MTRPEERHVERIFSFGTLQDPVVQASLFGRPLVARADSLHGWALRDIRIDDAEVVALSGLDMHPALVETGSTQDVVCGAILEVTPKELVDADVYERRTFHRISVVLESGTRAWAYVPSS Target, a Gamma-glutamylcyclotransferase AIG2-like domain-containing protein from Micrococcales (possibly one domain of it):
QVQLQESGGGLVQAGGSLRLSCKASGILLSSYLTTWYRQAPGKERELVALILPDGSTNTVDSVKGRFTISRDNVQNTVYLEMNNLKPEDTAVYYCNANRPFMGIRYWGQGTQVTVSSThe first sequence above is the target, and the second is the starting binder, a nanobody of 117 residues. Every structure and every outcome below was computed; nothing was measured in a laboratory.

Structure prediction before any mutation:
Amino acid sequence: MTRPEERHVERIFSFGTLQDPVVQASLFGRPLVARADSLHGWALRDIRIDDAEVVALSGLDMHPALVETGSTQDVVCGAILEVTPKELVDADVYERRTFHRISVVLESGTRAWAYVPSS
Amino acid sequence: QVQLQESGGGLVQAGGSLRLSCKASGILLSSYLTTWYRQAPGKERELVALILPDGSTNTVDSVKGRFTISRDNVQNTVYLEMNNLKPEDTAVYYCNANRPFMGIRYWGQGTQVTVSS
């Protein structure tokens, strides 16, 4: 049930395992409200990640990540997940500063946060 | 290159125990969310247990109290200890390492667990 809790809900666009309620419960202590949605103008591309622990361990550092393409033909399907402002801060900490969030507008018109590599 | 290699599967009688291992190369499992999934024939792959970078764990209700996930950071290996096994636990078990907010994920090839009645 949605409450009029002053409408301070943050939204994360997820295209990965964060969509699983067990993952959500483990990270946030609860399952999240979720809705299917899509992100246009972006694609999943392999990129180099400059995490020193990853590079030092493997010498291999290519990972799929969201990359802005500008083409409306490029679509990433996923879900909007509703989080609190505190949970959003926890998500930022979880990503270990190698990724940061940006605001995107999804196919539905909903604004959400998406995590992209830090440069 | 990143590789996850599962081992420890096999045939076991109901009530028995197995320990699955997921050894990683190319990544540090202590920096990833590591998850065991299983897939029985004709069924969807389902999450069984996970371990976070900070070492905290979660298991699904159907296996809670019977399965335990753990990590050895020196060996860069995640384990699934499976006790009191039941025929319904029969499946291919897959190790997965991921960063859930970024969609980065790696899969192992899977290891078969068969529990006979």

The site on the target mixes two characters. Its oily part includes I12, L18, V22, V23, L27, A91, Y94, F99 and Y115. Around this lie polar and charged residues: S26, H63, the acidic E53, D61 and E95, and the basic R96.

In the starting model, the binder's second loop (CDR2) met the oily helix through L50 and L52, while N58 hydrogen-bonded to the target's S26. The third loop (CDR3) did most of the work. Its F101 sat among I12, L18, L27, F28, A91, Y94, E95 and Y115, with P100 beside it and R99 in a salt bridge with E95.

The baseline is the best design so far. Each step's mutations were tried on it, and they were kept only if the variant was predicted to be better.

Step 1: L52D

The mutation L52D, in CDR2, was predicted to bind far worse, so the baseline stayed as it was. L52 had packed on the target's L27. No reliable placement was predicted for D52, so its new contacts are unknown. A likely reason is charge: aspartate is a poor partner for an oily leucine.

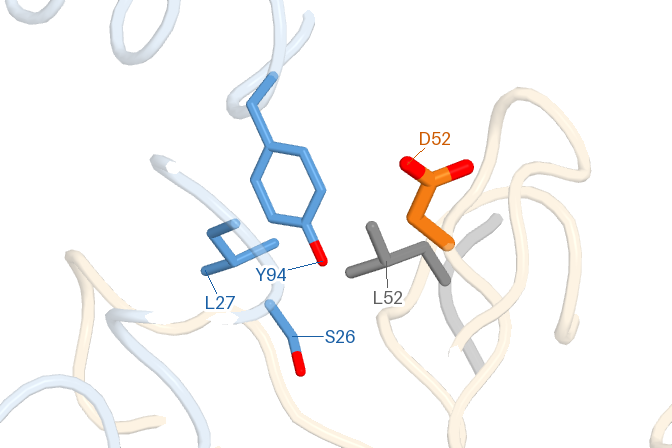
Close-up of L52D near the target's S26, L27 and Y94, with the old side chain in gray, the new one in orange and the target in blue. These views use one predicted model apiece and draw its polar contacts as dashes; some don't hold up in repeat predictions, and the text doesn't count them.

Step 2: L50M

L50M, also in CDR2, was inferior by the score, and the baseline was kept. L50 had packed on the target's V22, V23 and S26, but the position of M50 could not be predicted with confidence. Both side chains are nonpolar, so polarity does not explain the loss. The different shape of methionine may have fitted less well.

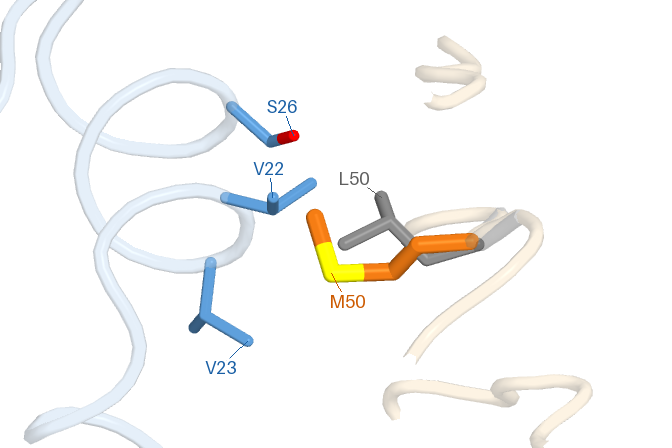
Close-up of L50M laid onto the earlier design's pose, with the target's V22, V23 and S26.

Step 3: I104L

I104L, in CDR3, was predicted to be deleterious, and isoleucine remained in the baseline. I104 had packed on the target's H63 and P64; the model did not settle on a trustworthy position for L104. These two residues match in size and oiliness, so the difference probably lies in where the side chain branches.

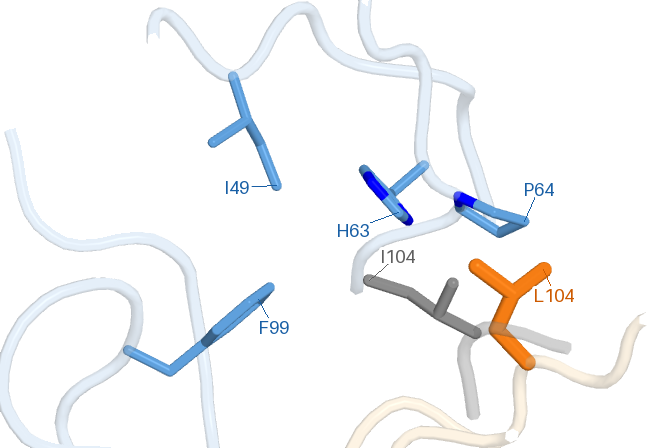
Close-up of I104L with the target's I49, H63, P64 and F99.

Step 4: M102S

M102S, in CDR3, was predicted to bind better, and S102 entered the baseline. M102 had packed on the target's A65, F99 and Y115. S102 kept only F99 from that group, but it hydrogen-bonded to E95 through both its backbone and its side chain. Elsewhere, L52 lost its firm packing on L27. The smaller residue probably suited contact with E95 better than the long methionine did.

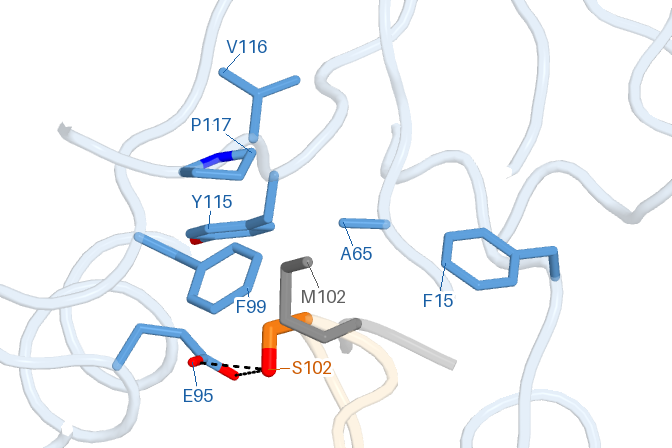
Close-up of M102S with the target's F15, A65, E95, F99, Y115, V116 and P117.

Step 5: L52I, R99Y and F101L

Together, L52I, R99Y and F101L were predicted to bind worse than the new baseline, which was retained. In that baseline, R99 packed on the target's Y94 and lay near R96, a residue of like charge. Y99 packed on F99 instead, and I52 packed on L27. L101 kept I12, L18, A91, E95 and Y115 but lost L27, F28 and Y94, as might be expected of a smaller side chain. The three effects cannot be separated here.

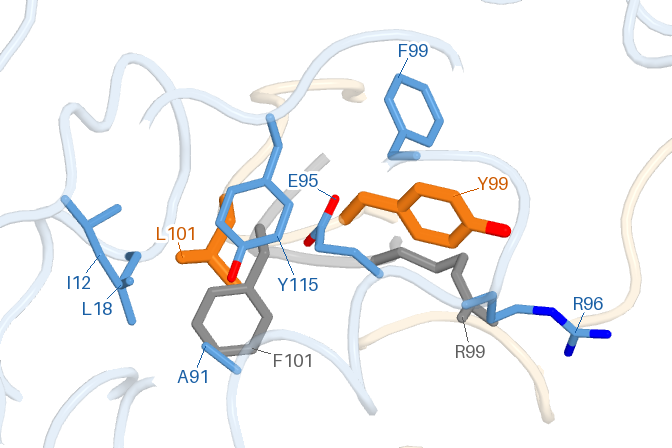
Close-up of F101L and R99Y with the target's I12, L18, A91, E95, R96, F99 and Y115.

Step 6: R99Y, F101L and I104V

The set R99Y, F101L and I104V was predicted to be neutral, so none of it was carried forward. Y99 now packed on the target's E95, R96, T98 and F99, a wider contact than R99 had made. Against that, L101 again touched fewer residues than F101, P100 lost L18, and V104 made only slight contact with P64 where I104 had packed on I49, H63 and F99. Gains and losses may have cancelled, with valine's smaller size contributing to the losses.

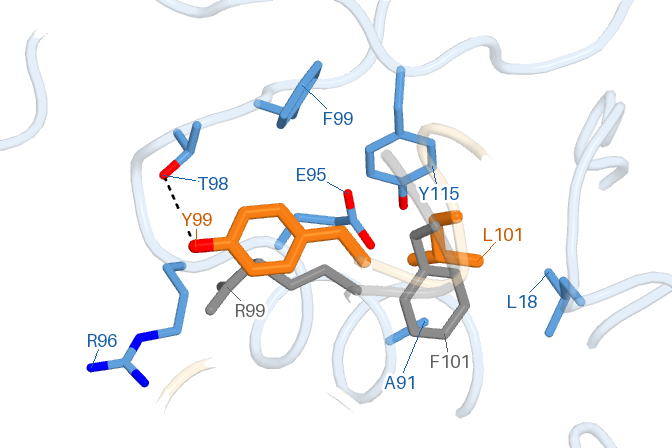
Close-up of F101L and R99Y with the target's L18, A91, E95, R96, T98, F99 and Y115.

Step 7: R99Y

Tried alone, R99Y was predicted to bind worse, and arginine stayed in the baseline. The mutation removed a positive charge from beside the target's R96, yet it also exchanged packing on Y94 for packing on F99. The contacts do not explain why the balance was unfavorable.

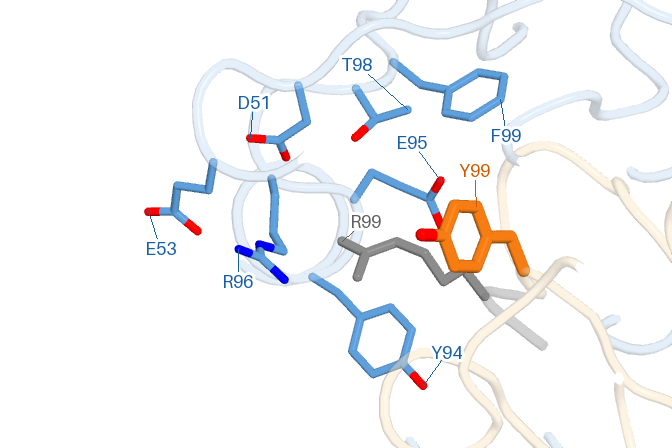
Close-up of R99Y with the target's D51, E53, Y94, E95, R96, T98 and F99.

Step 8: I27L, N58G and R99K

The combination of I27L, N58G and R99K was inferior by the score, leaving the baseline unchanged. In CDR1, I27 had packed on the target's V54, and L27 in the binder only grazed it. In CDR2, N58 had packed on V22 and hydrogen-bonded to S26; G58 made only slight contact with both. K99 touched D51, Y94 and E95 weakly. Glycine has no side chain to hydrogen-bond with, which may account for part of the loss, but no single mutation can be blamed.

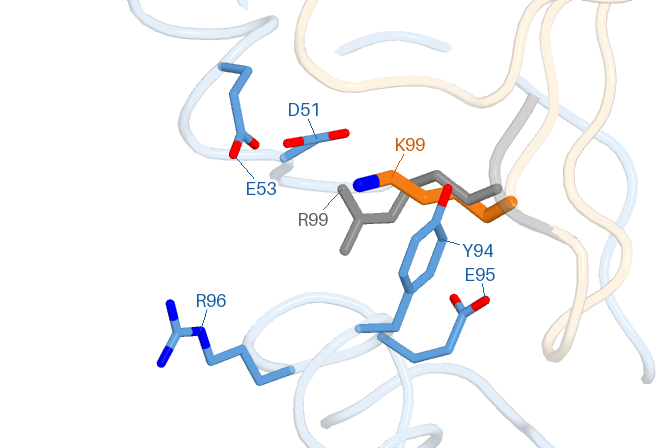
Close-up of R99K with the target's D51, E53, Y94, E95 and R96.

Step 9: P100E

P100E, in CDR3, was predicted to bind far worse, and proline was kept. P100 had packed on the target's L18, L27 and Y94, whereas E100 had no dependable predicted position. Placing a negative charge in this largely oily spot is the probable problem.

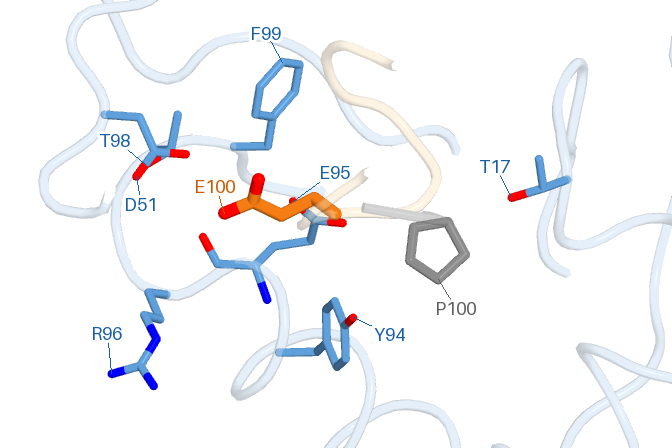
Close-up of P100E laid onto the earlier design's pose, with the target's T17, D51, Y94, E95, R96, T98 and F99.

Step 10: S102A

S102A was predicted to be neutral, and the baseline kept its serine. A102 retained the backbone hydrogen bond to the target's E95 and the packing on F99; only the side chain's own hydrogen bond to E95 disappeared. That bond therefore seems to add little, and small size may matter more here than the hydroxyl group.

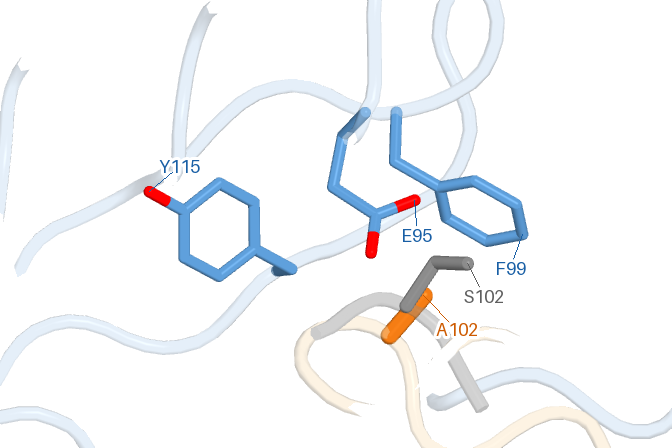
Close-up of S102A with the target's E95, F99 and Y115.

Step 11: P100G

P100G was far inferior by the score, so P100 remained. The proline's packing on the target's L18, L27 and Y94 had no clear replacement, since the model could not place G100 reliably. Glycine offers no side chain to cover those residues, which is a plausible reason for the loss.

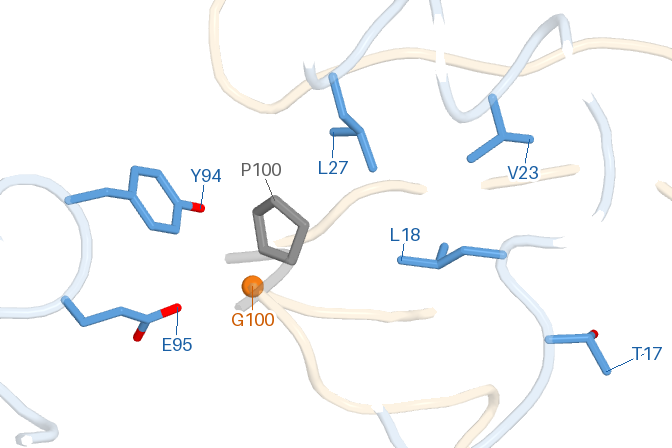
Close-up of P100G with the target's T17, L18, V23, L27, Y94 and E95.

Step 12: R99K, F101K and I104H

R99K, F101K and I104H, all in CDR3, were together predicted to be strongly deleterious, and the baseline stood. None of the three new side chains received a firm predicted position. F101 had been buried among mostly oily target residues, including I12, L18 and L27, so a charged lysine there is a likely contributor. The test does not isolate it from the other two mutations.

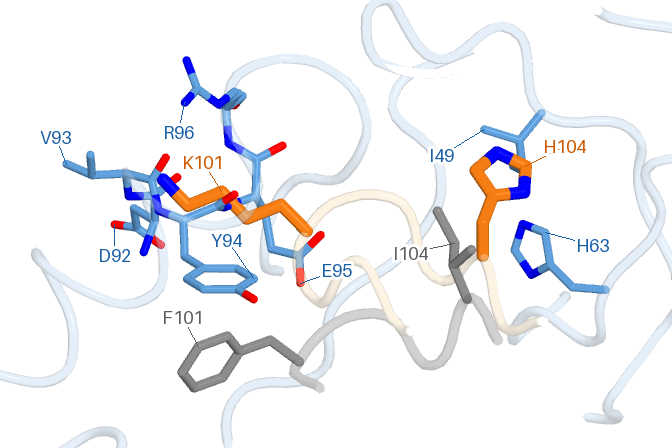
Close-up of F101K and I104H laid onto the earlier design's pose, with the target's I49, H63, D92, V93, Y94, E95 and R96.

Step 13: P100S

P100S was predicted to bind far worse, and the baseline again kept P100. As before, the contacts at stake were those with the target's L18, L27 and Y94, and the prediction for S100 was too uncertain to interpret. Serine is small and polar, which probably suits these neighbors poorly.

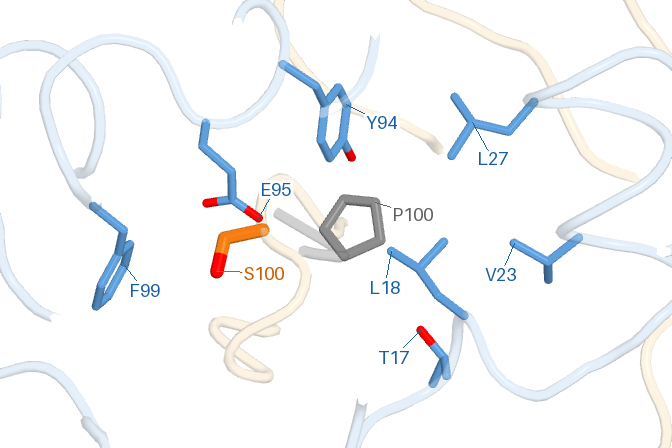
Close-up of P100S with the target's T17, L18, V23, L27, Y94, E95 and F99.

Step 14: L50F, P100L and F101Y

L50F, P100L and F101Y together were predicted to be neutral, so the baseline did not change. F50 held the target's V22, V23 and S26. L100 kept L27 and Y94 and added a backbone hydrogen bond to Y94, while Y101 kept most of F101's contacts. The whole pose shifted: S31 gained a backbone hydrogen bond to Y94, but N58 lost its bond to S26. All three replacements kept sizeable, largely nonpolar side chains, which may be why the set was tolerated.

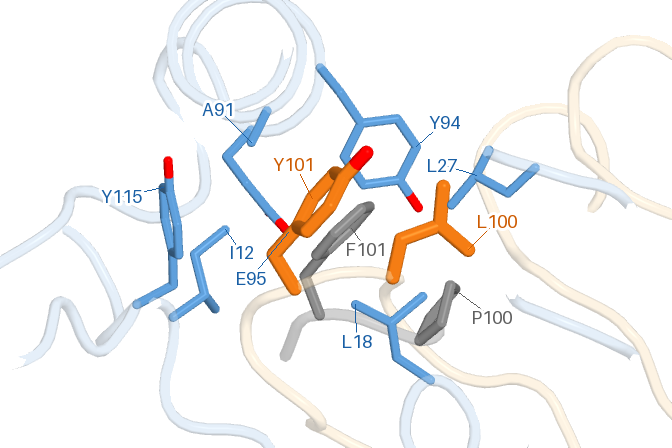
Close-up of F101Y and P100L with the target's I12, L18, L27, A91, Y94, E95 and Y115.

Step 15: G26A, N58S and F101I

The trio G26A, N58S and F101I was predicted to bind worse, and it was not adopted. A26 brushed against a few more target residues than G26 had. S58, however, lost the hydrogen bond to the target's S26, and I101 packed on only L18, A91, E95 and Y115. Isoleucine's smaller size compared with phenylalanine may explain the reduced packing, though the cause of the overall result stays open.

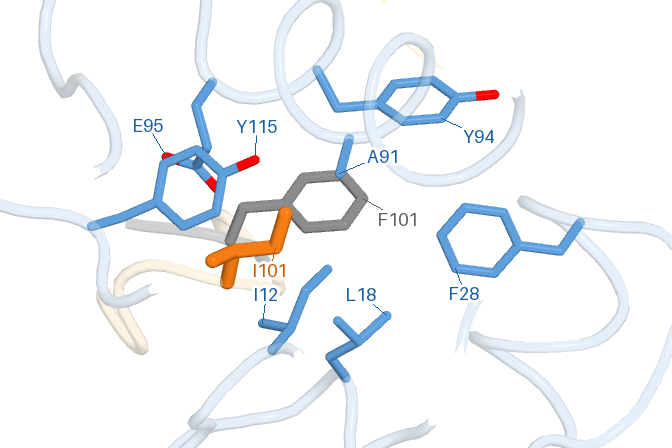
Close-up of F101I with the target's I12, L18, F28, A91, Y94, E95 and Y115.

Step 16: N58D, N98L and F101L

N58D, N98L and F101L were predicted to be far worse in combination, so the baseline was untouched. N98 had hydrogen-bonded to the target's T17 and packed on it, and leucine's side chain cannot form such a bond. That is one possible cause among three, because no new contacts could be assigned with confidence.

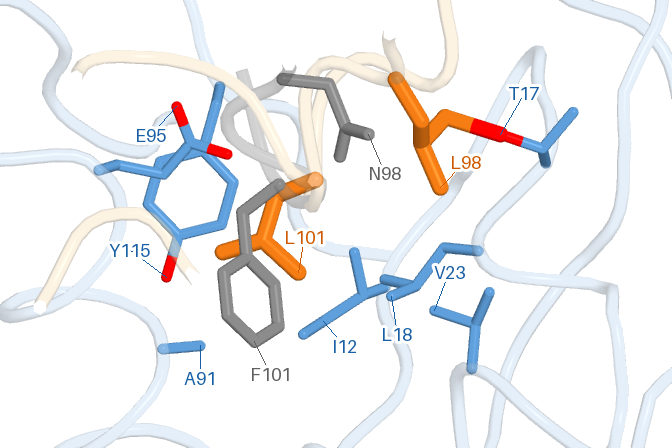
Close-up of F101L and N98L with the target's I12, T17, L18, V23, A91, E95 and Y115.

Step 17: L50R, N58D and Y106H

The set L50R, N58D and Y106H was predicted to bind far worse, and the baseline was kept. L50 had packed on the target's V22, V23 and S26, an unlikely home for arginine's charge. Y106 had made only slight contact with D61. The new side chains had no reliable placement, and the shares of the three mutations remain unknown.

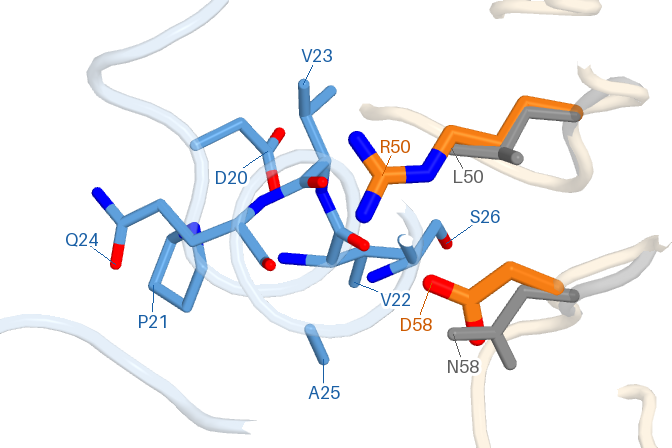
Close-up of L50R and N58D laid onto the earlier design's pose, with the target's D20, P21, V22, V23, Q24, A25 and S26.

Step 18: R99Y, F101L and Y106E

R99Y, F101L and Y106E together were predicted to bind far better, and all three entered the baseline. Y99 packed on the target's H63, E95, R96, T98 and F99, and it hydrogen-bonded to T98 and, through its backbone, to H63. L101 kept its core contacts with I12, L18, A91, E95 and Y115. In CDR1, I27 now packed on D61 and L28 on V54. Some contacts were lost, including N98's bond to T17. Tyrosine can both stack and hydrogen-bond, which fits this mixed surface. E106 had no steady contact, so its part in the result is unexplained.

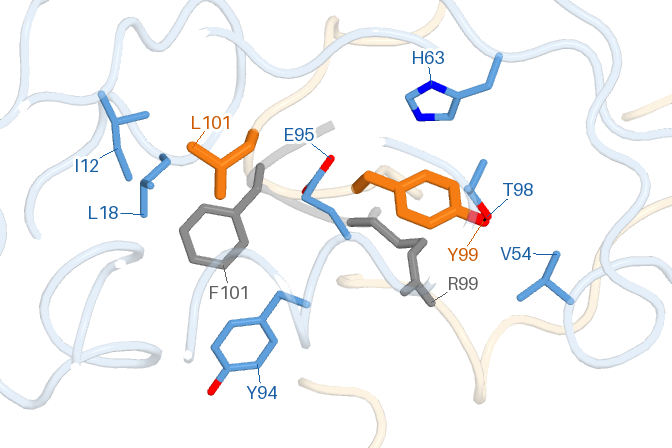
Close-up of F101L and R99Y with the target's I12, L18, V54, H63, Y94, E95 and T98.

The best design

The best design overall came from step 18. It carries R99Y, F101L, M102S and Y106E relative to the start, and it was predicted to bind far better than the start. Its modelled interface is only moderately confident.

Best design: QVQLQESGGGLVQAGGSLRLSCKASGILLSSYLTTWYRQAPGKERELVALILPDGSTNTVDSVKGRFTISRDNVQNTVYLEMNNLKPEDTAVYYCNANYPLSGIREWGQGTQVTVSS

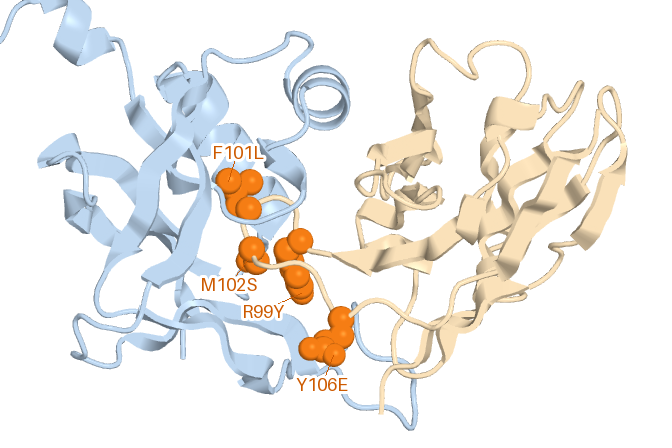
The whole final complex, with the target in pale blue, the binder in pale orange and the side chains that differ from the start as orange spheres.

What this target wants from a binder

The predictions favor an oily CDR3 center. P100 should stay: glutamate, glycine and serine each failed there alone, and leucine was tolerated only alongside other changes. Position 101 calls for a nonpolar or aromatic side chain. Leucine served in the best design, but its value depended on its partners, and the set containing lysine failed badly.

Position 102 favors a small residue, with serine and alanine about equal. Tyrosine at 99 was harmful alone yet part of the best combination, so it should be judged together with its neighbors. The effect of Y106E was never isolated.

In CDR2, leucine is the safest choice at 50 and 52, facing the target's V22, V23, S26 and L27. Avoid aspartate at 52, and be wary of arginine at 50. N58 is worth keeping for its bond to the target's S26, although its replacements were tested only in combinations. At 104, isoleucine was preferred to leucine, while valine appeared only in a neutral set.

Overall, the predictions favor oily side chains against the helix and polar groups near E95, T98 and H63. They warn against placing charge in the oily center.